Designing a nanobody against a HipA family toxin

The target is a type II toxin-antitoxin system HipA family toxin from Caudoviricetes, possibly a single domain of it.

Target sequence: MLEHNWKYERYKDEYLGKSHKFLENELNYYTKKLDKLQHKLEINRKNMTYINKYFNRMSERKYLWKINAIEEILNEYNSKYKLGSVL

Starting nanobody, numbered sequentially like the target: QVQLVESGGGLVQAGGSLRLSCAASGSTFRPLTMGWYRQAPGKERELVAAIYIGGGKEYADSVKGRFTISRDNAKNTVYLQMNSLKPEDTAVYYCNFKILLGPGARVRIYSYWGKGTPVTVSS

Backbone model:
């Protein structure tokens, strides 16, 4: 059983059925957190302990998965909306 | 392969304005984050402004009220309008795009940097 796939699907379930506005606000929030974390990792790369790198990489993965899950849902909304417009 | 091309830098007197542009080529992806960073001689590269995919913006405290970031998604281009320029704004300005690639849990984030465009503000 792949635990990381389970976590990704759980994040996606968290966002299903949310409005476009809610999802865009969440995107802005986690994108900002990811950007700040990546900057921290870039600046402190040489001075960071192995344990700190491990936990920061875990946080990076979490933010990335939330962002990508929201993007997948928004893409699905757009695809449904586009198909409905044609009909 | 994404390539970033900056333009709009140069020499300007204090109080003047410049508009920086950065266009991405070789990709049709919607960038997650577009940003401007700057590096003055002997200093670390610092964030100037960022614009996120959902429309949120962030600015360094030193540029708030003077600089405005914007994006044109159709052109994959980010802009930085720099007004009321000061000598301390002198630096090389770099654009940065962050792009998501990959399905589901295999997603990765890739960061691309421009070559930099020099800005000199004289007193």
């Amino acid at each position: 059983m792949l635990e990381h796939n389970w976590k990704y699907e759980r994040y996606k379930d968290e966002y299903l059925g949310k409005s476009h506005k809610f999802l865009e606000n969440e995107l802005n929030y986690y994108t900002k957190k990811l950007d700040k974390l990546q900057h921290k990792l870039e600046i402190n790369r040489k001075n960071m302990t192995y344990i700190n790198k491990y936990f920061n990489r875990m946080s990076e993965r979490k933010y990335l998965w939330k962002i990508n899950a929201i993007e997948e849902i928004l893409n699905e909304y757009n695809s449904k909306y586009k198909l409905g417009s044609v009909l | 392969q994404v390539q970033l091309v900056e333009s709009g830098g140069g020499l300007v007197q204090a109080g003047g304005s410049l508009r920086l542009s950065c266009a991405a080529s070789g990709s049709t992806f919607r960038p997650l984050t577009m940003g401007w960073y700057r590096q003055a001689p002997g200093k670390e590269r610092e964030l100037v402004a960022a614009i996120y995919i959902g429309g949120g913006k962030e600015y360094a405290d030193s540029v708030k009220g003077r600089f405005t970031i914007s994006r044109d998604n159709a052109k994959n281009t980010v802009y930085l309008q720099m007004n009321s320029l000061k000598p301390e704004d002198t630096a090389v300005y770099y654009c940065n795009f962050k792009i998501l690639l990959g399905p589901g849990a295999r997603v990765r984030i890739y960061s691309y940097w421009g070559k930099g465009t020099p800005v000199t503000v004289s007193s």

Nothing here is measured: all structures and effects on binding are model predictions.

Q: What happens when the binder's Thr33 changes to Leu and Gly104 to Met?

A: Predicted affinity falls sharply, and the model cannot place the binder reliably. In CDR1, Thr33 only grazes the target's Thr31 and Asp35, while in CDR3 the Gly104 backbone hydrogen-bonds to its Asn68 and Glu72. Added bulk at either position could be responsible.

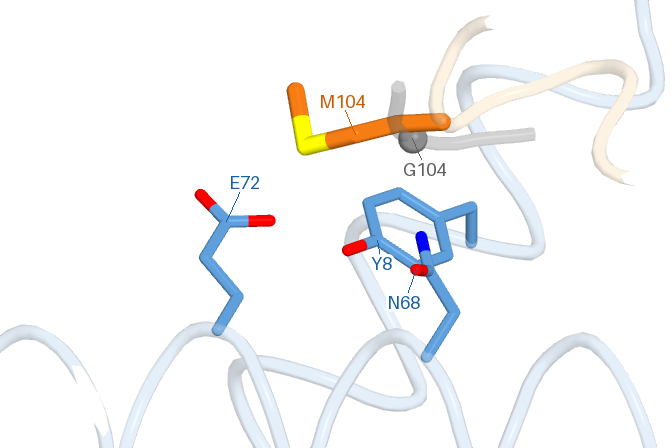
Gly104 to Met near the target's Tyr8, Asn68 and Glu72, with old side chains gray, new ones orange and target residues blue. Dashes in these pictures mark polar contacts in a single prediction; only those that persist from model to model count as bonds in the text.

Q: What about Tyr52 to Gln in CDR2, with Arg108 to Trp in CDR3?

A: The pair is disfavored by the calculation and has no dependable pose. Tyr52 rests against the target's Thr31 and Lys32, whereas Arg108 just brushes its Leu64. Losing the aromatic surface may matter, though Trp could also interfere.

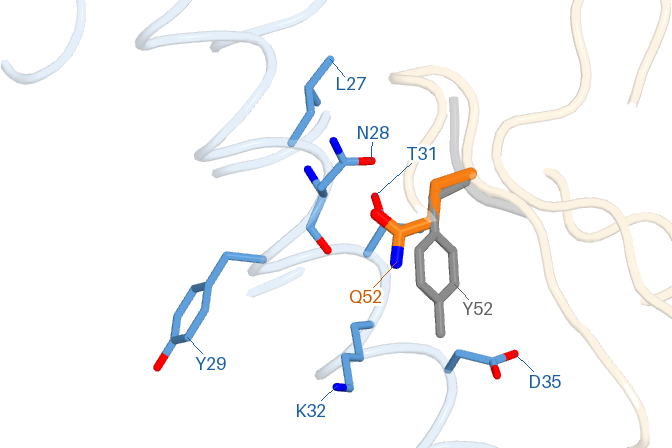
Tyr52 to Gln, overlaid on the parent's pose, near target Thr31 and Lys32.

Q: How does the binder fare with Tyr52 to Asn, Leu100 to Pro and Gly104 to Ser?

A: It underperforms badly in silico, with no settled pose. The ring at 52 goes again, along with the leucine that meets the target's Leu64. Pro and Ser may also restrict CDR3, so no single cause stands out.

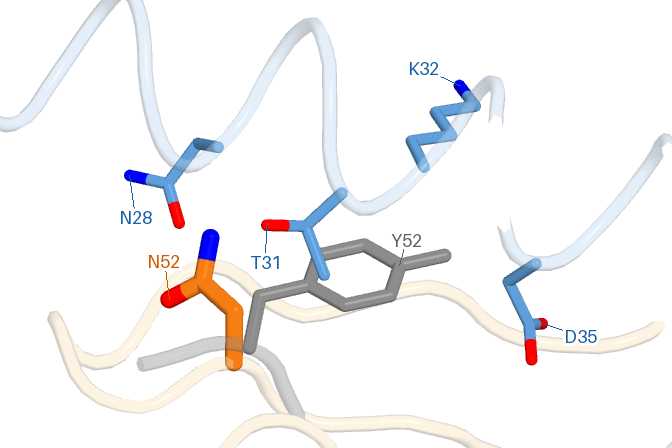
Tyr52 to Asn, superimposed on the parent's pose, beside target Thr31 and Lys32.

Q: What does changing the binder's Leu32 to Met do?

A: Predicted affinity rises, and this becomes the parent sequence. Leu touches the target's Thr31 and Ile67; Met keeps Thr31 and trades Ile67 for Leu34. The binder's Thr33 now meets target Asp35, and its Ile53 meets target Glu71, suggesting that the flexible side chain lets its neighbors settle closer.

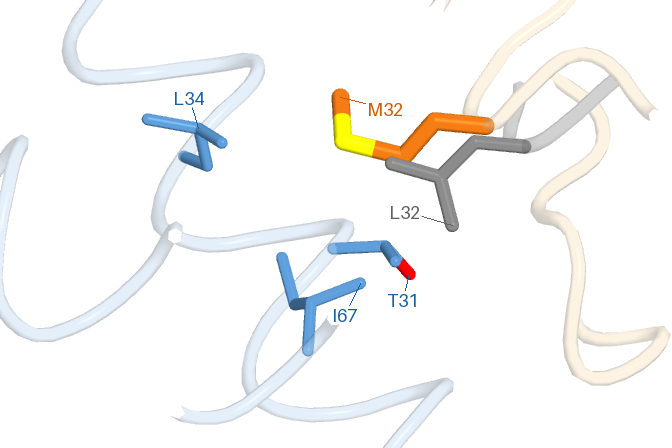
Leu32 to Met among target Thr31, Leu34 and Ile67.

Q: And Ala105 to Arg in CDR3?

A: This is computed to be unfavorable. Ala lies against the target's Asn5, Tyr8 and Trp65, with a backbone hydrogen bond to Trp65. Arg keeps the aromatic contacts and that bond, and even hydrogen-bonds to Asn5, so the contacts do not explain the decline.

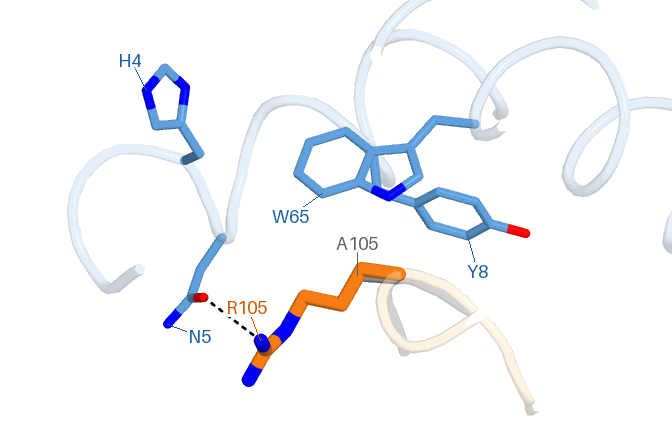
Ala105 to Arg beside target Asn5, Tyr8 and Trp65.

Q: What follows from changing the binder's Met32 to Ser and Val107 to Met?

A: Binding is predicted to be greatly impaired, and the pose becomes uncertain. Ser probably cannot replace Met against the target's Thr31 and Leu34, while a longer residue at 107 may fit poorly where Val meets its Leu64 and Asn68.

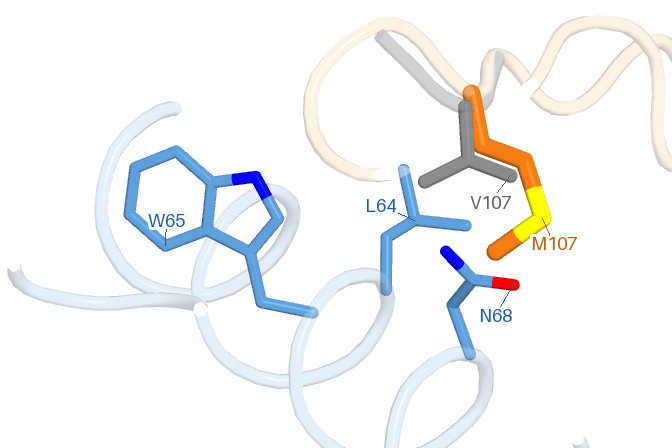
Val107 to Met near target Leu64, Trp65 and Asn68.

Q: How about Gly54 to Asp in CDR2, with Leu100 to Arg in CDR3?

A: The calculation strongly disfavors them and finds no convincing pose. The Gly54 backbone bonds to the target's Asn28, and Leu100 sits on its Leu64 and Ile67. Charge may be unwelcome at either site, particularly on that hydrophobic patch.

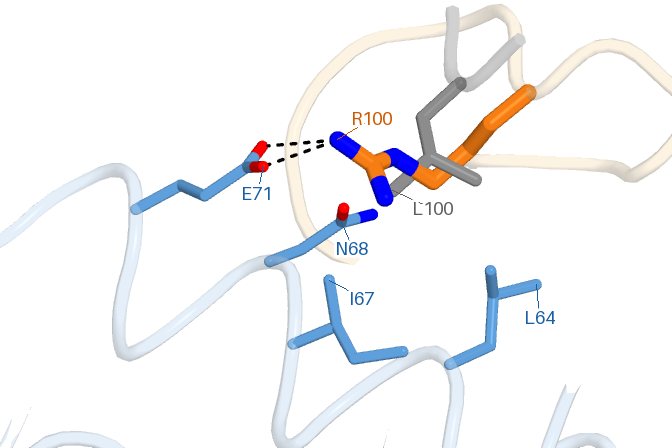
Leu100 to Arg near target Leu64 and Ile67.

Q: What if the binder's Thr33 changes to Ile and Gly54 to Ala?

A: The variant outperforms the parent sequence in silico and replaces it. Ile33 keeps the target's Asp35 and adds Thr31, while Ala54 exchanges the backbone bond to Asn28 for contact with Glu24 and Leu27. The binder's Met32 shifts to target Ile67 and Glu71, and its Gly102 backbone bonds to target Asn68. Extra nonpolar surface plausibly helps, but the credit cannot be divided.

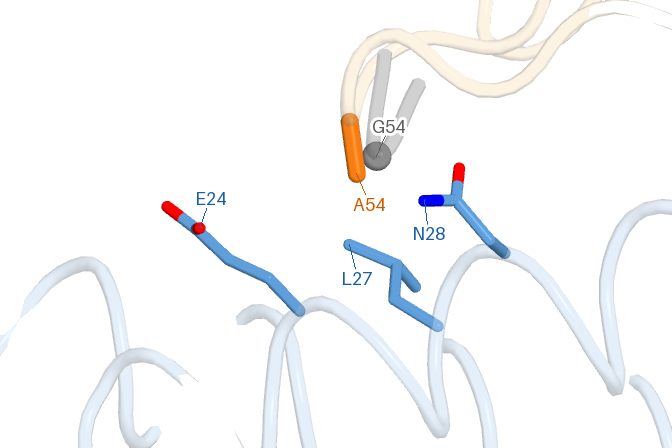
Gly54 to Ala beside target Glu24, Leu27 and Asn28.

Q: What is the effect of Ile109 to Leu in CDR3?

A: Predicted affinity drops steeply. Ile reaches the target's Leu34, Gln38 and Leu64, but Leu retains only Leu34. The binder's Leu100 also loses target Leu64, and a new salt bridge from binder Arg30 to target Glu71 does not compensate. In this parent, side-chain branching appears to matter.

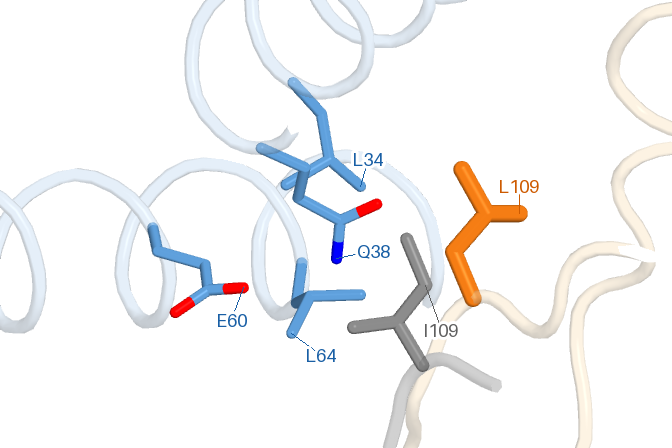
Ile109 to Leu among target Leu34, Gln38 and Leu64.

Q: What comes of changing the binder's Ala105 to Gly?

A: The change is computed to be highly unfavorable. The backbone bond to the target's Trp65 survives, but the packing against Tyr8 and Trp65 disappears. This parent seems to depend on that methyl group.

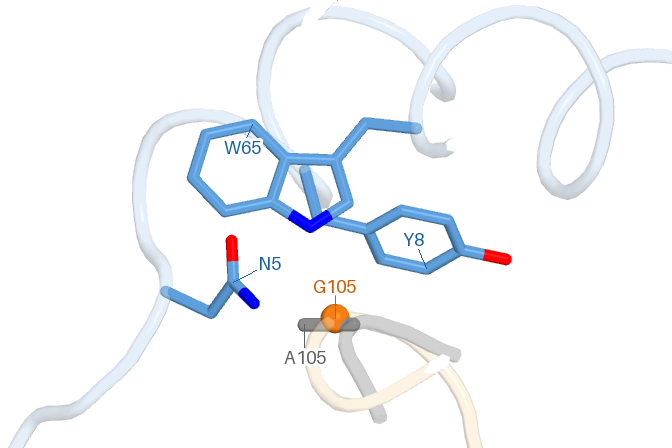
Ala105 to Gly near target Tyr8 and Trp65.

Q: And Ala54 to Ser together with Val107 to Ala in the binder?

A: They underperform by a wide margin in silico, leaving no trustworthy pose. Ser adds polarity where Ala touches the target's Glu24 and Leu27, and Ala107 offers less surface to its Leu64 and Asn68. Either could be costly.

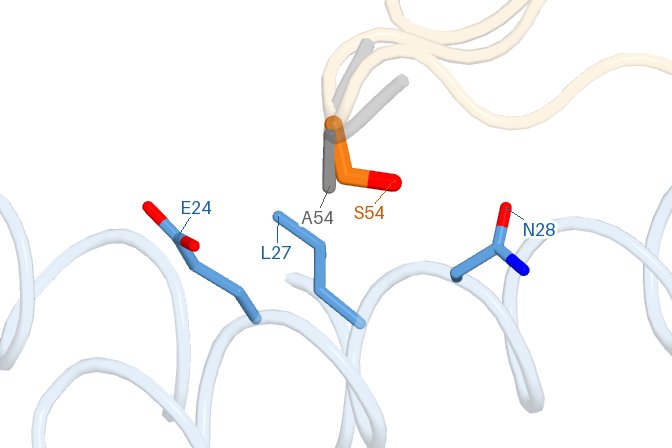
Ala54 to Ser near target Glu24 and Leu27.

Q: How does Gly104 to Pro affect the binder?

A: It is predicted to impair binding. Pro touches the target's Tyr8 but gives up the backbone bond to Asn68. The binder's Gly102 loses its own bond to that residue, and Leu100 leaves target Ile67. Proline is rigid and lacks an amide hydrogen, which probably disturbs the loop.

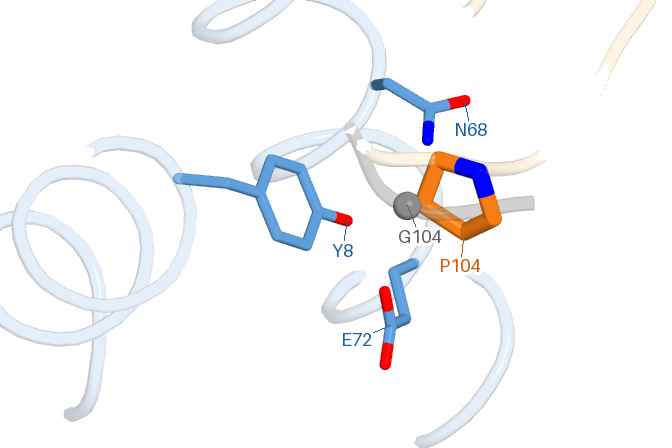
Gly104 to Pro beside target Tyr8, Asn68 and Glu72.

Q: What about combining the binder changes Met32 to Leu, Ala105 to Gly and Ile109 to Leu?

A: The combination is heavily disfavored by the calculation. Leu32 returns to the target's Thr31 and Ile67, but Gly105 stops packing on Tyr8 and Trp65, and Leu109 loses Gln38 and Leu64. These losses echo the separate CDR3 trials.

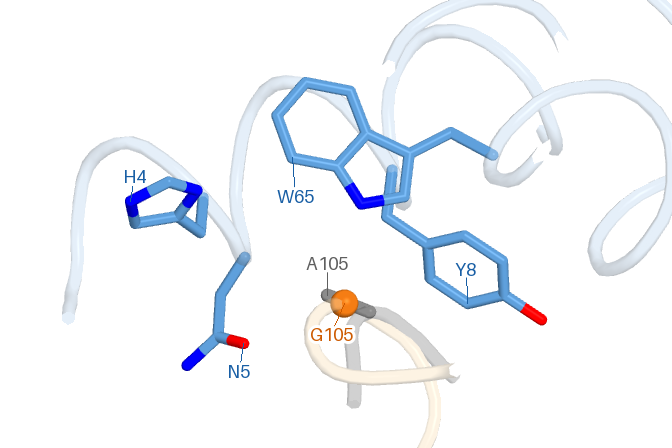
Ala105 to Gly with target Asn5, Tyr8 and Trp65.

Q: What happens with Ile33 to His in CDR1?

A: Predicted affinity falls. His stays against the target's Asp35 but lets go of Thr31. Binder Tyr52 gains a hydrogen bond to target Asp35, while binder Gly102 loses its bond to target Asn68. A branched aliphatic residue seems to fit better than a polar ring.

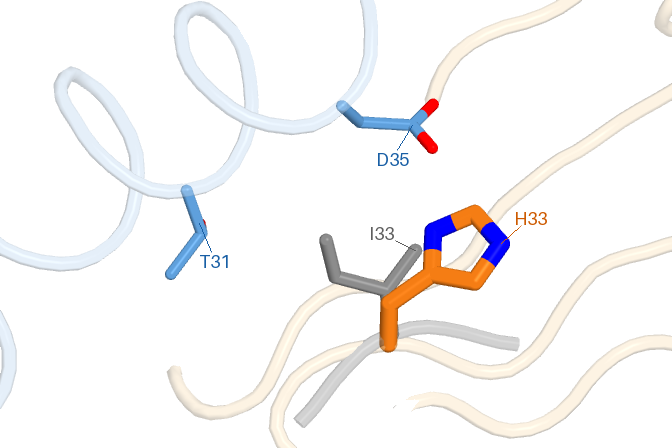
Ile33 to His beside target Thr31 and Asp35.

Q: How do the binder changes Phe29 to Ile, Met32 to Leu and Tyr110 to Glu fare together?

A: They are predicted to improve binding and give a new parent sequence. Leu32 contacts the target's Thr31 and Ile67, where Met touched Ile67 and Glu71. Binder Arg30 gains a hydrogen bond to target Asn68, although binder Lys98 loses its salt bridge to target Asp35. Positions 29 and 110 make no lasting target contact before or after. Since Met was favored over Leu earlier, they may act indirectly through loop shape.

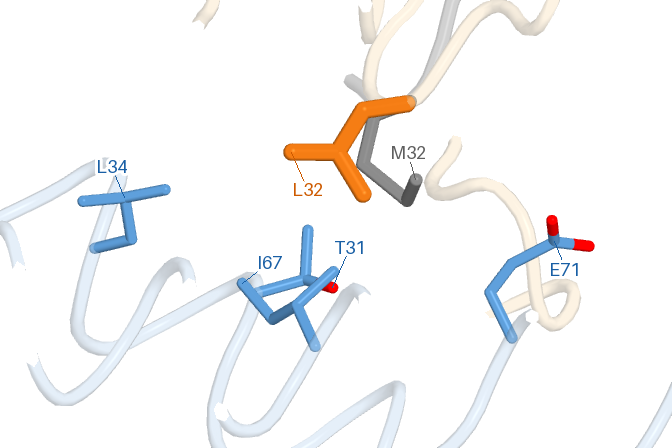
Met32 to Leu among target Thr31, Ile67 and Glu71.

Q: What does the binder's Ala105 to Gly do in this parent sequence?

A: Predicted affinity is essentially unchanged, and Ala stays. As before, Gly keeps the backbone bond to the target's Trp65 and sheds the packing on Tyr8 and Trp65. The contacts do not reveal why this parent tolerates the loss.

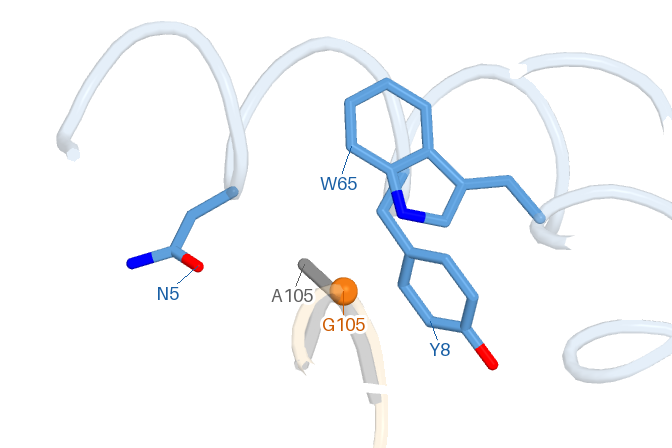
Ala105 to Gly next to target Tyr8 and Trp65.

Q: And Ala105 to Gly paired with Ile109 to Leu in CDR3?

A: The pair is computed to be roughly neutral and is not kept. Gly again loses its aromatic contacts, and Leu only skims the target's Leu34 and Leu64, where Ile packs. A new backbone bond from binder Ala54 to target Asn28 may partly compensate.

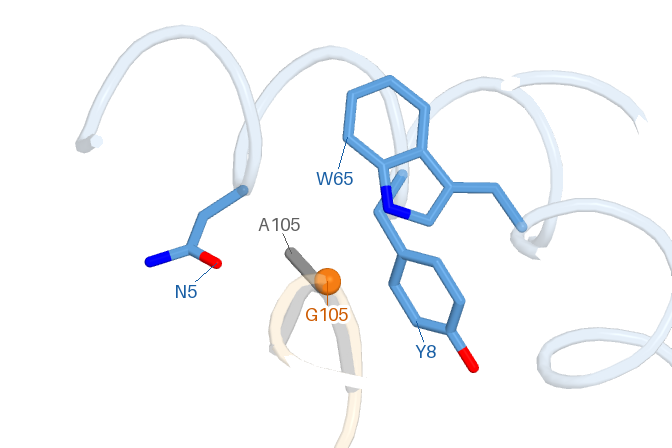
Ala105 to Gly, with target Asn5, Tyr8 and Trp65 shown.

Q: What if the binder's Leu32 changes to Ser and Glu58 to Gly?

A: The variant underperforms in silico. Ser loses touch with the target's Thr31 and Ile67, and Gly removes a CDR2 salt bridge to the target's Lys32. New CDR2 backbone bonds to target Asn28 apparently cannot offset the combined loss.

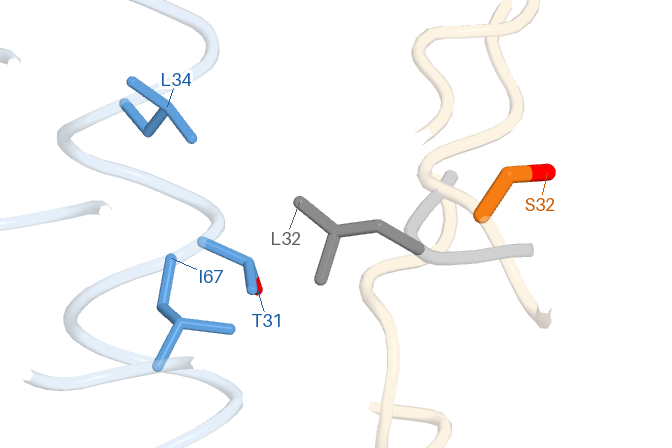
Leu32 to Ser near target Thr31, Leu34 and Ile67.

Q: What about Ile33 to Ser, Ala54 to Asp and Val107 to Glu in the binder?

A: Predicted affinity plunges, and no clear pose emerges. Ser shrinks the side chain facing the target's Thr31 and Asp35, Asp brings negative charge near its Glu24, and Glu puts charge against its Leu64. Any of these could contribute.

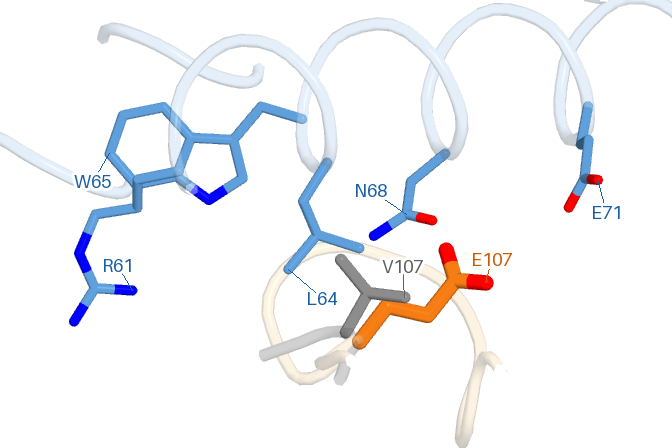
Val107 to Glu near target Leu64, Trp65 and Asn68.

The best design carries Phe29 to Ile, Thr33 to Ile, Gly54 to Ala and Tyr110 to Glu. It far outperforms the starting nanobody in silico, with a confidently modelled interface.

Final sequence: QVQLVESGGGLVQAGGSLRLSCAASGSTIRPLIMGWYRQAPGKERELVAAIYIAGGKEYADSVKGRFTISRDNAKNTVYLQMNSLKPEDTAVYYCNFKILLGPGARVRIESYWGKGTPVTVSS

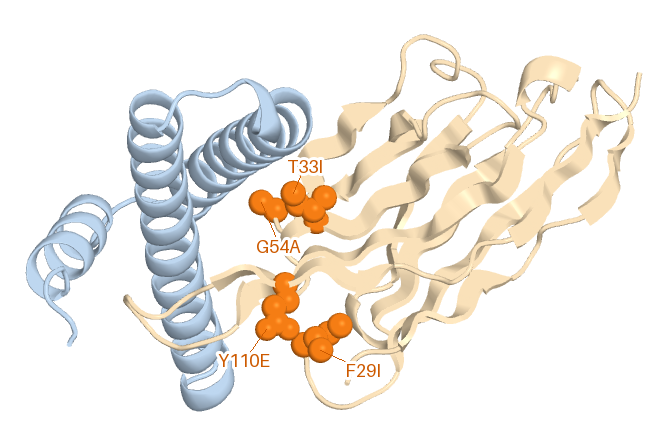
The final complex, with the target pale blue, the binder pale orange and side chains that differ from the start as orange spheres.

The predictions favor nonpolar side chains fitted closely to this target's helices. In CDR1, that means Leu or Met at 32 and Ile at 33, around the target's Thr31, Asp35 and Ile67. In CDR2, Tyr52 covers the target's Thr31 and Lys32, while Ile53 and Ala54 meet its Leu27. In CDR3, Leu100, Val107 and Ile109 cover the target's Leu34, Leu64 and Ile67, and Ala105 sits against its Tyr8 and Trp65. Ala105 and Ile109 are the safer choices, although their importance depends on the surrounding sequence.

Polar contacts complete the modelled interface. Binder Arg30 and Glu58 pair with target Glu71 and Lys32 respectively, and the backbones of binder Gly56, Gly104 and Ala105 bond to target Asn28, Asn68, Glu72 and Trp65.

The calculations argue against His at binder position 33, Pro at 104 and Arg at 105. Less certainly, because these changes only appear in combinations, they also disfavor Ser at 32, losing the ring at 52, and charge at 54, 100 or 107.